# Mutating a nanobody against an aldehyde-activating protein

A surface that mixes exposed aromatic rings and methionines with acidic loops poses a chemical problem: a binder must cover the nonpolar groups without depriving the neighbouring polar ones of partners. The site examined here, on the aldehyde-activating protein of *Sorangium cellulosum*, is such a surface, and the binder was a nanobody (VHH). All structures and outcomes came from computational prediction, not measurement, and real binding may differ.

Target sequence: MTVKTYRASCMCKKVQFEVDVDLSKGTTRCNCTSCVKRRWWGVMVKPGHLRPIAGESELVKLGNSKGPGGFCKHCGIVAYAFGEAAEWNDGDYYSVNVATLDGLSPEERAAIPIMYLDGLHDTWAPLEASDQTRYL

Starting nanobody: EVQLQASGGGLVQAGGSLRLSCAASRSITGIIFEGWYRQAPGKQRELVASIIVSGKKYYPDSVKGRFAISRDNAENTVYLQMNSLKPEDTAVYYCNTLTLDVELFWGQGTQVTVSS

Predicted structure:
Amino acid sequence: MTVKTYRASCMCKKVQFEVDVDLSKGTTRCNCTSCVKRRWWGVMVKPGHLRPIAGESELVKLGNSKGPGGFCKHCGIVAYAFGEAAEWNDGDYYSVNVATLDGLSPEERAAIPIMYLDGLHDTWAPLEASDQTRYL
Amino acid sequence: EVQLQASGGGLVQAGGSLRLSCAASRSITGIIFEGWYRQAPGKQRELVASIIVSGKKYYPDSVKGRFAISRDNAENTVYLQMNSLKPEDTAVYYCNTLTLDVELFWGQGTQVTVSS
Repeated sequence: MTVKTYRASCMCKKVQFEVDVDLSKGTTRCNCTSCVKRRWWGVMVKPGHLRPIAGESELVKLGNSKGPGGFCKHCGIVAYAFGEAAEWNDGDYYSVNVATLDGLSPEERAAIPIMYLDGLHDTWAPLEASDQTRYL
Repeated sequence: EVQLQASGGGLVQAGGSLRLSCAASRSITGIIFEGWYRQAPGKQRELVASIIVSGKKYYPDSVKGRFAISRDNAENTVYLQMNSLKPEDTAVYYCNTLTLDVELFWGQGTQVTVSS
């Protein structure tokens, strides 16, 4: 599997963007309260691998986010959020809602690997699969 | 492929200190999580320190105030400073690194033994 460019959109289509990602490497779900309540299923990319196309001004920022992104004010779909790396880390990133990626069949979505992260203890440590991850 | 090398373990008396190192074979871009774990015989592996992409650090109560994680970007190395060691800290210690494209690397274990 290789990096592909996906067109992405919110539910109402007012927010549109592109994402370069190799979904076969994996995606994440987190057990923190925010991710559980949003049913967040994310993939992280470097900033140059997300390109706004339309409707960026329709996004409302999430929480304490300092960069572009948020949810569409018309349909409520969280599209993407910017994560700032510490000064010593070259890992500034976008976290992208996998559900916004267009052109995926149900079978393709089912094949995407998921790594579960421990956000409940605020560690981001990988979680081993268990009964506690099946609701994520 | 990146390889992680954990080192610095050994035998130390209770109350002593050790510094563990986790060196990457080459620079890793896109790090979102780095962690230190330990596993004693018959026990489950547990996270004892971590640092994430934002710089935020985590320690469980069992080691908070005694263990400190840090990194040296120039050497591609993460450290675990362990102070005020207790016999219950005896375990094999492991490090790992997770990247934003969901690559997970593990180091081999290094034994820490704390004698009374």

Residues are numbered sequentially along each chain, not by an antibody scheme. In the starting model, CDR1 and CDR2 gathered around target Trp124 and the loop carrying Trp88 and Asp90, while CDR3 lay against target Met44 and Met115. Each trial mutated the incumbent, the best binder so far, and was compared with it.

## 1. V53S+L100I

V53S+L100I was predicted to weaken binding. In CDR2, Val53 had packed against target Ala85, Gly91, Tyr93 and Trp124 and formed a backbone hydrogen bond with Ala86; the smaller, polar serine held no stable contact. In CDR3, Leu100 had spanned target Met44, Val45 and Lys46, whereas isoleucine reached only Met44. CDR1 also lost contacts, so the cost was probably spread over several loops.

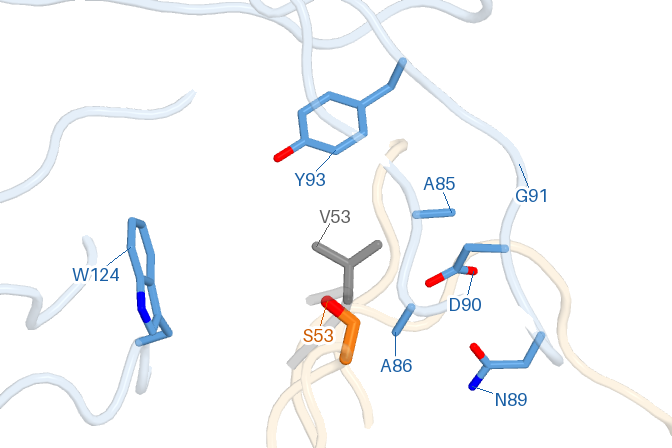
V53S near target Ala85, Tyr93 and Trp124, with the old side chain gray, the new one orange and target residues blue. These views use one predicted model apiece and draw its polar contacts as dashes; the discussion ignores those that don't recur across predictions.

## 2. V53P+L98T+L100A+V102Q

The complex bearing V53P+L98T+L100A+V102Q was likely far looser than the incumbent's. Binder Leu98 and Val102 had both covered target Met115, and both became polar, while position 100 lost most of its side chain and proline constrained CDR2. Loss of nonpolar cover was a plausible cause, but the model could not place this binder reliably.

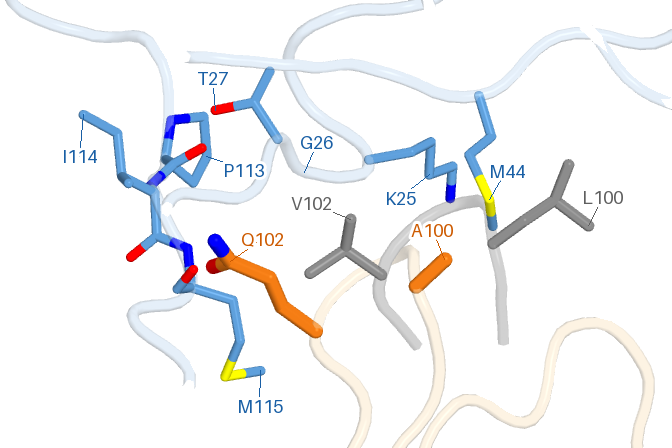
V102Q and L100A, with target Gly26, Met44 and Met115.

## 3. I32L+Y58Q+L98R+V102M

Variant I32L+Y58Q+L98R+V102M had much lower predicted affinity. Binder Ile32 had contacted target Met44 and Trp124, and Tyr58 had rested on target Thr123. A charged arginine replacing the leucine on target Met115 may have been a poor match, although no dependable complex emerged to test that reading.

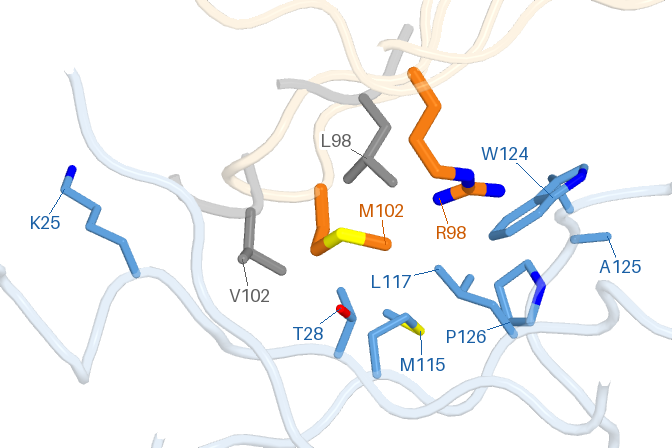
V102M and L98R, with target Thr28, Met115 and Leu117.

## 4. V53D+Y58L

With V53D+Y58L, modelled binding worsened greatly, and the binding geometry was uncertain. Aspartate brought a charge, which is costly to bury, to the position that had nestled against target Tyr93 and Trp124. Leucine simultaneously removed the ring lying on target Thr123.

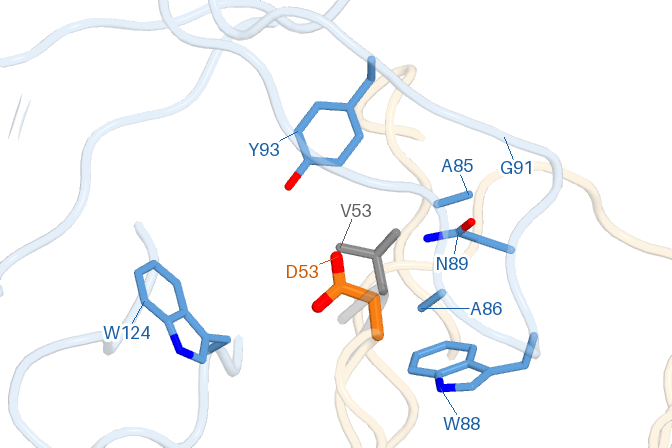
V53D, with target Ala85, Tyr93 and Trp124.

## 5. S50R+Y58H+L98T+L100R

The target's complex with S50R+Y58H+L98T+L100R was expected to be much looser. Ser50 in CDR2 had only grazed target Thr123, and arginine added bulk there as the ring at position 58 shrank. The CDR3 leucines on target Met115 and Met44 became polar or charged. No reliable arrangement was found, leaving the individual effects unresolved.

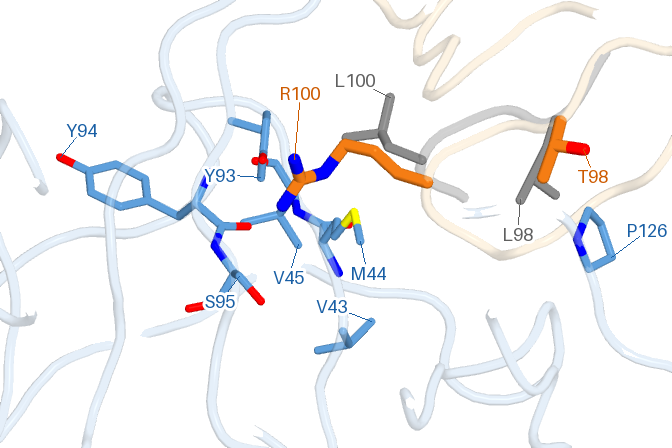
L100R and L98T, with the variant overlaid on the earlier design's pose near target Met44, Tyr93 and Pro126.

## 6. I52M+L104F

Variant I52M+L104F showed a large drop in computed affinity and no well-defined complex. Ile52 in CDR2 had lain against target Trp124, and Leu104 in CDR3 against target Met115 and Pro126. Both replacements were hydrophobic, which suggested that shape mattered at one or both positions.

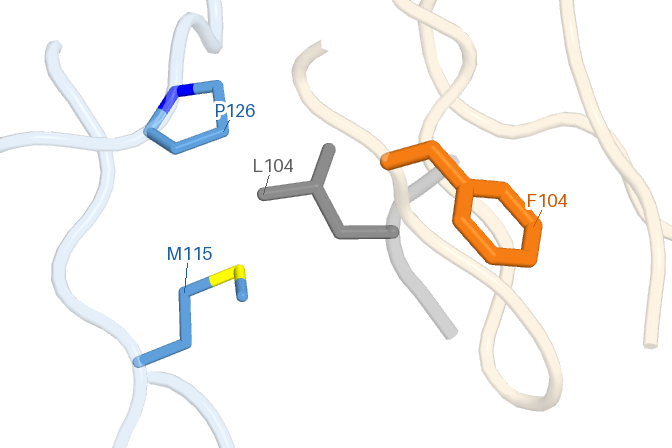
L104F, with the variant overlaid on the earlier design's pose beside target Met115 and Pro126.

## 7. I31E+V102Q

For I31E+V102Q, the prediction was much weaker binding, with the binder's placement in doubt. The backbone of binder Ile31 had hydrogen-bonded to target Asn89, so glutamate may have brought a negative charge too near that acidic loop. Glutamine replaced the valine covering target Gly26 and Met115 with a more polar group.

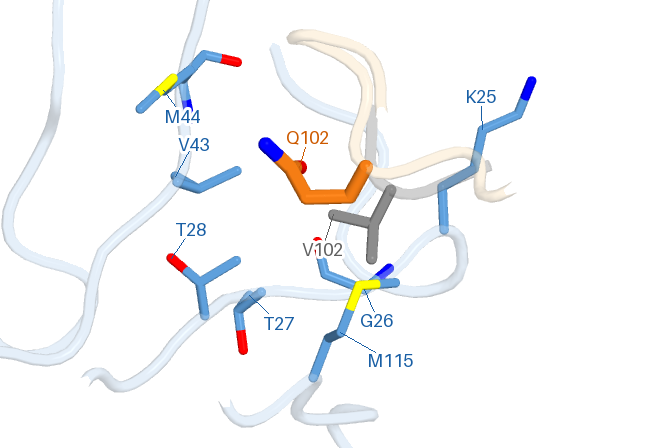
V102Q, with target Gly26, Thr28 and Met115.

## 8. I31Y+I52Y+K56R+L100K

The complex bearing I31Y+I52Y+K56R+L100K was likely far less stable, and could not be modelled with confidence. Arginine preserved the charge with which binder Lys56 had paired with target Asp122. However, tyrosines enlarged the residues beside target Asn89 and Trp124, and lysine placed a positive charge where leucine had met target Lys46. Crowding or repulsion could have contributed.

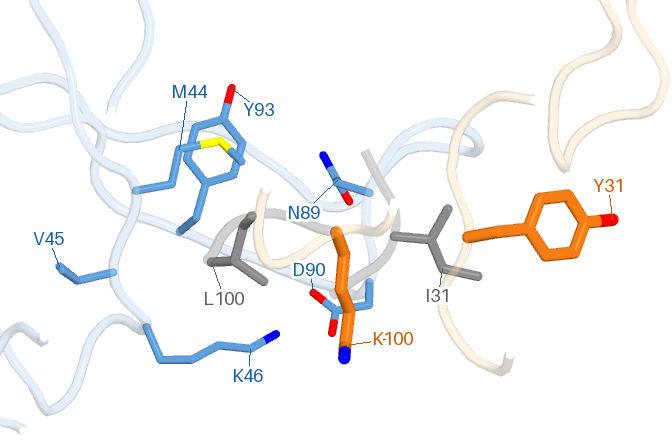
L100K and I31Y, with target Met44, Lys46 and Asn89.

## 9. V53Y+K56H

Variant V53Y+K56H had lower predicted affinity than the incumbent. Tyr53 retained most of the valine's contacts, including the backbone hydrogen bond, and exchanged target Gly91 for Glu84. His56, shorter than lysine and mostly uncharged, scarcely reached target Asp122. The lost salt bridge was the most evident explanation, though not an isolated one.

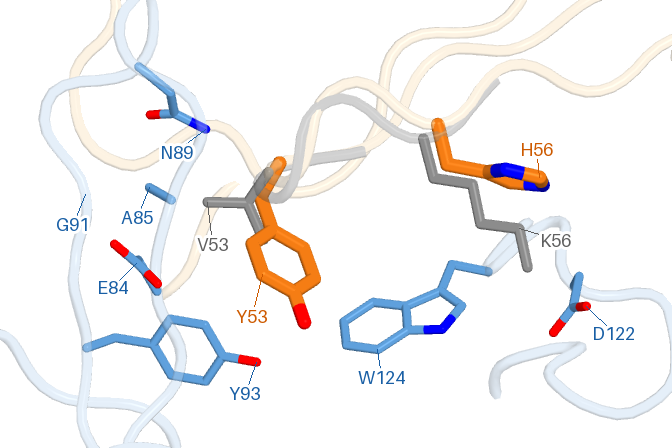
V53Y and K56H, with target Glu84, Tyr93, Asp122 and Trp124.

## 10. S50Q+I52F+S54L+L100V

With S50Q+I52F+S54L+L100V, binding was expected to worsen sharply. The CDR2 serines had only brushed the target, Ser50 at Thr123 and Ser54 at Glu84 and Ala86. Enlarging both, along with the residue on target Trp124, may have crowded the loop, while valine shortened the reach of CDR3 toward target Met44. No trustworthy structure was available to confirm this.

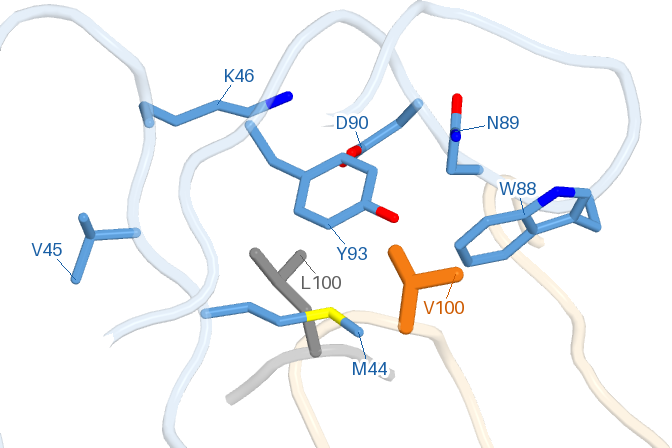
L100V, with target Met44, Val45 and Lys46.

## 11. L98I+V102S

The complex formed with L98I+V102S was likely looser than the incumbent's. Ile98 kept target Met115 and added Pro126, but Ser102 touched only Gly26, giving up Met115. Binder Leu104 also left that methionine, and Ile32 left target Trp124. Thinner cover over these nonpolar residues probably outweighed the gains, which included Leu100 reaching target Tyr93.

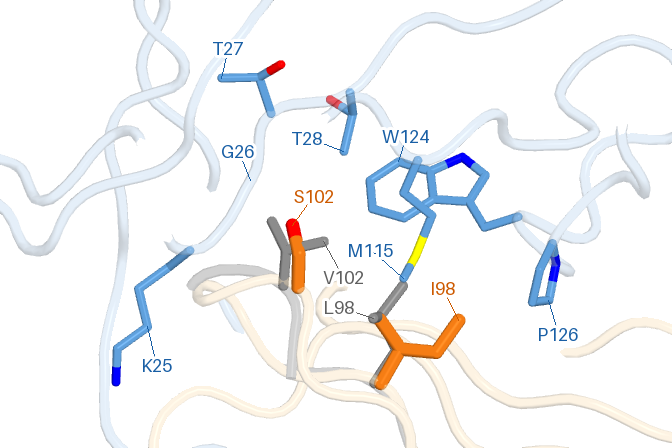
V102S and L98I, with target Gly26, Met115 and Pro126.

## 12. V53D+Y58W

Variant V53D+Y58W fell far below the incumbent in modelled affinity. Trp58 still rested on target Thr123, but Asp53 lay against target Ala86 and Trp88, having left Tyr93 and Trp124. The hydrogen bonds from binder Val53, Ile31 and Asn73 to the target loop disappeared, despite some new CDR3 packing. Together with trial 4, this suggested that aspartate was unsuitable here, though it was never tested alone.

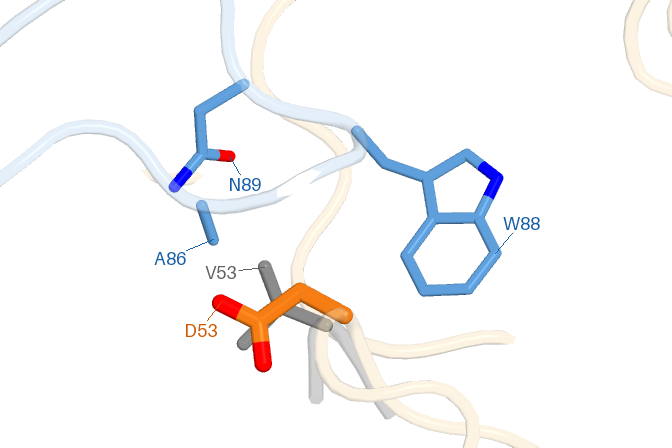
V53D, with the old binder overlaid on the new pose near target Ala86, Trp88 and Asn89.

## 13. G30H+F33Y

Under the CDR1 mutations G30H+F33Y, predicted binding held roughly steady. Tyr33 covered the same target stretch as phenylalanine, Thr123 to Pro126, so the added hydroxyl appeared to be tolerated. His30 traded the glycine's backbone hydrogen bond with target Asp90 for packing against Lys46, and a few contacts lapsed elsewhere. The starting design remained the incumbent.

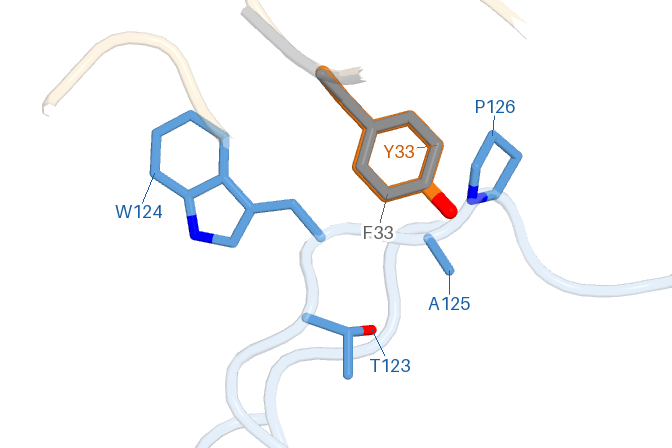
F33Y, with target Thr123, Trp124, Ala125 and Pro126.

## 14. G30K+F33T+V53G+L100W

The complex bearing G30K+F33T+V53G+L100W was likely tighter, and this variant became the incumbent. The binder shifted on the target. Trp100 packed against target Trp88 and Asp90 in place of the Met44 to Lys46 stretch, and Lys30 lay along Trp88 and Asn89 instead of bonding to Asp90. Thr33 covered less than phenylalanine but kept target Trp124 and hydrogen-bonded to the backbone of Thr123. Gly53 made only glancing contact.

Binder Ile31 and Ile32 also engaged target Trp88. The valine at position 53 was therefore dispensable in this arrangement, perhaps because other residues now held the target loop. No single mutation could be credited.

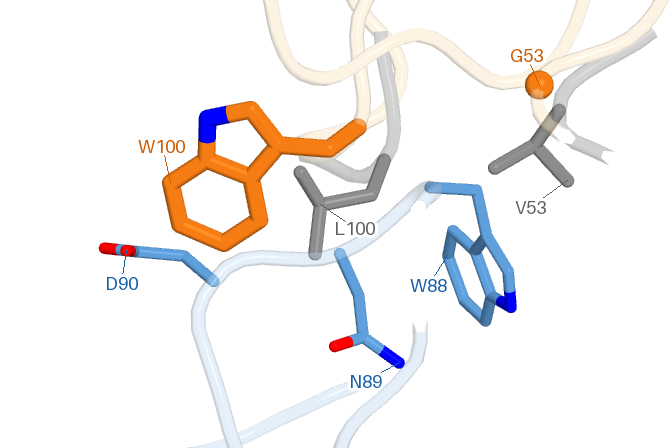
V53G and L100W, with the old binder overlaid on the new pose near target Trp88, Asn89 and Asp90.

## 15. T29S+I32L

Variant T29S+I32L was similar to the new incumbent in predicted affinity and was not retained. Binder Thr29 had hardly touched target Glu87, and serine made no lasting contact. Leu32 kept target Trp124 but released Trp88, as did the backbone of binder Ile31. New contacts, from binder Lys30, Ile52 and Tyr58 to target Asp90, Trp124 and His121 respectively, may have compensated.

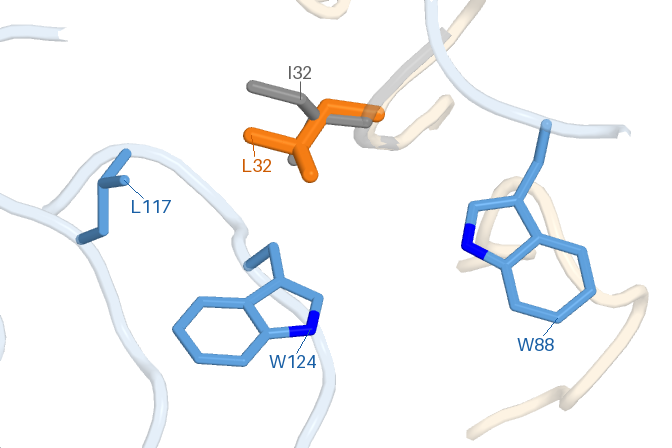
I32L, with target Trp88, Leu117 and Trp124.

## 16. D101F+V102L

With the CDR3 mutations D101F+V102L, binding was predicted to improve, and both were carried forward. Asp101, originally paired with target Lys25, had only skimmed Gly26 since the shift; phenylalanine instead packed against target Asp90. Leu102 extended along target Gly26, Thr27 and Thr28 and left Met115, which binder Leu98 now covered. Binder Lys30 gave up target Trp88 and formed a salt bridge with Asp90. Replacing an unpaired carboxylate with a packing surface plausibly helped, although the mutations were not separated.

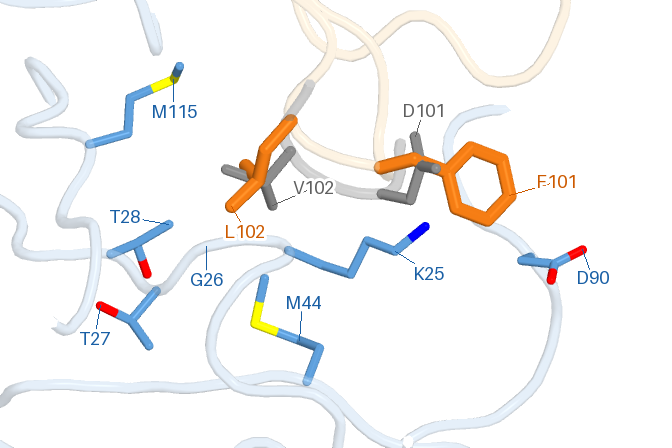
V102L and D101F, with target Gly26, Thr27, Thr28 and Asp90.

## 17. K30S+I32L+T33N+W100F

The complex bearing K30S+I32L+T33N+W100F was likely much looser than the incumbent's. Leu32 and Asn33 preserved their predecessors' contacts. Ser30 hydrogen-bonded to the backbone of target Asp90 but could not replace the salt bridge. Trp100 had by then spanned target Met44, Trp88, Asn89, Asp90 and Tyr93, whereas the smaller phenylalanine reached only Met44 and Tyr93. Binder Phe101 also lost target Asp90, and Leu47 lost Thr123. A weakened hold on the acidic loop was the likeliest cause.

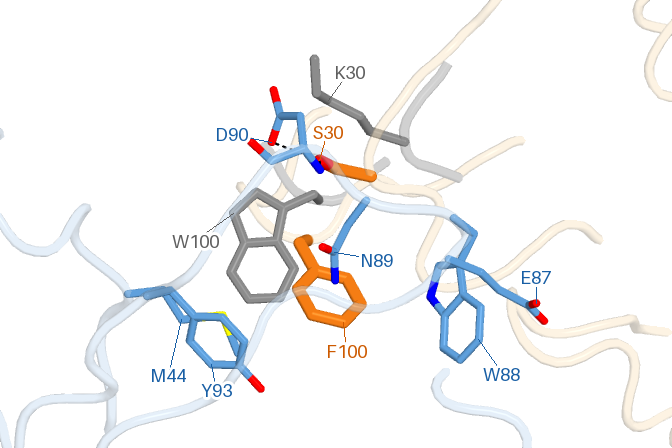
W100F and K30S, with target Met44, Trp88, Asp90 and Tyr93.

## The resulting design and what the site favors

The best design was that of trial 16, carrying G30K+F33T+V53G+L100W+D101F+V102L. It was predicted to bind far better than the starting nanobody, with a confidently modelled interface.

Final nanobody: EVQLQASGGGLVQAGGSLRLSCAASRSITKIITEGWYRQAPGKQRELVASIIGSGKKYYPDSVKGRFAISRDNAENTVYLQMNSLKPEDTAVYYCNTLTWFLELFWGQGTQVTVSS

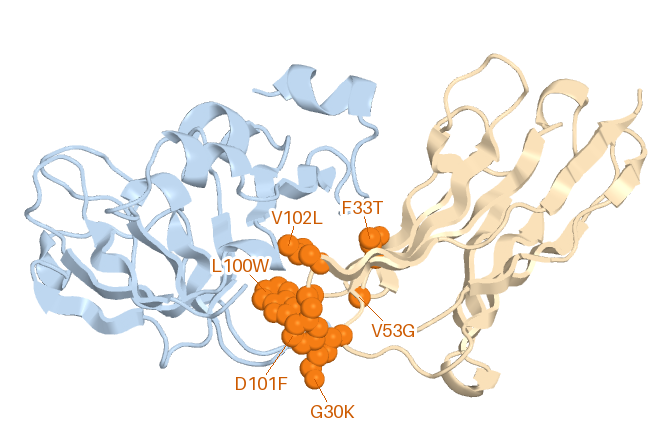
The whole final complex, with the target pale blue, the binder pale orange and side chains that differ from the start as orange spheres.

The predictions favored a binder that held both target loops and covered the nonpolar surface between them. At the target loop from Trp88 to Asp90, they favored a broad tryptophan at binder position 100, flanked by phenylalanine at 101 and lysine at 30. Around target Thr123 and Trp124, they favored aliphatic residues at binder positions 32 and 52, a hydrogen-bonding threonine at 33 and tyrosine at 58. Leucines at 98 and 104 covered target Met115, and another at 102 followed target Gly26 to Thr28. Binder Lys56 and framework Arg45 paired with target Asp122 and Glu128.

The predictions disfavored variants with polar or charged residues at binder positions 98, 100 or 102, replacement of Ile52, aspartate at 53, or loss of the lysine salt bridges. Because mutations were always tested in combination, these preferences remained inferences, and those drawn before the binder shifted may apply only to the starting arrangement.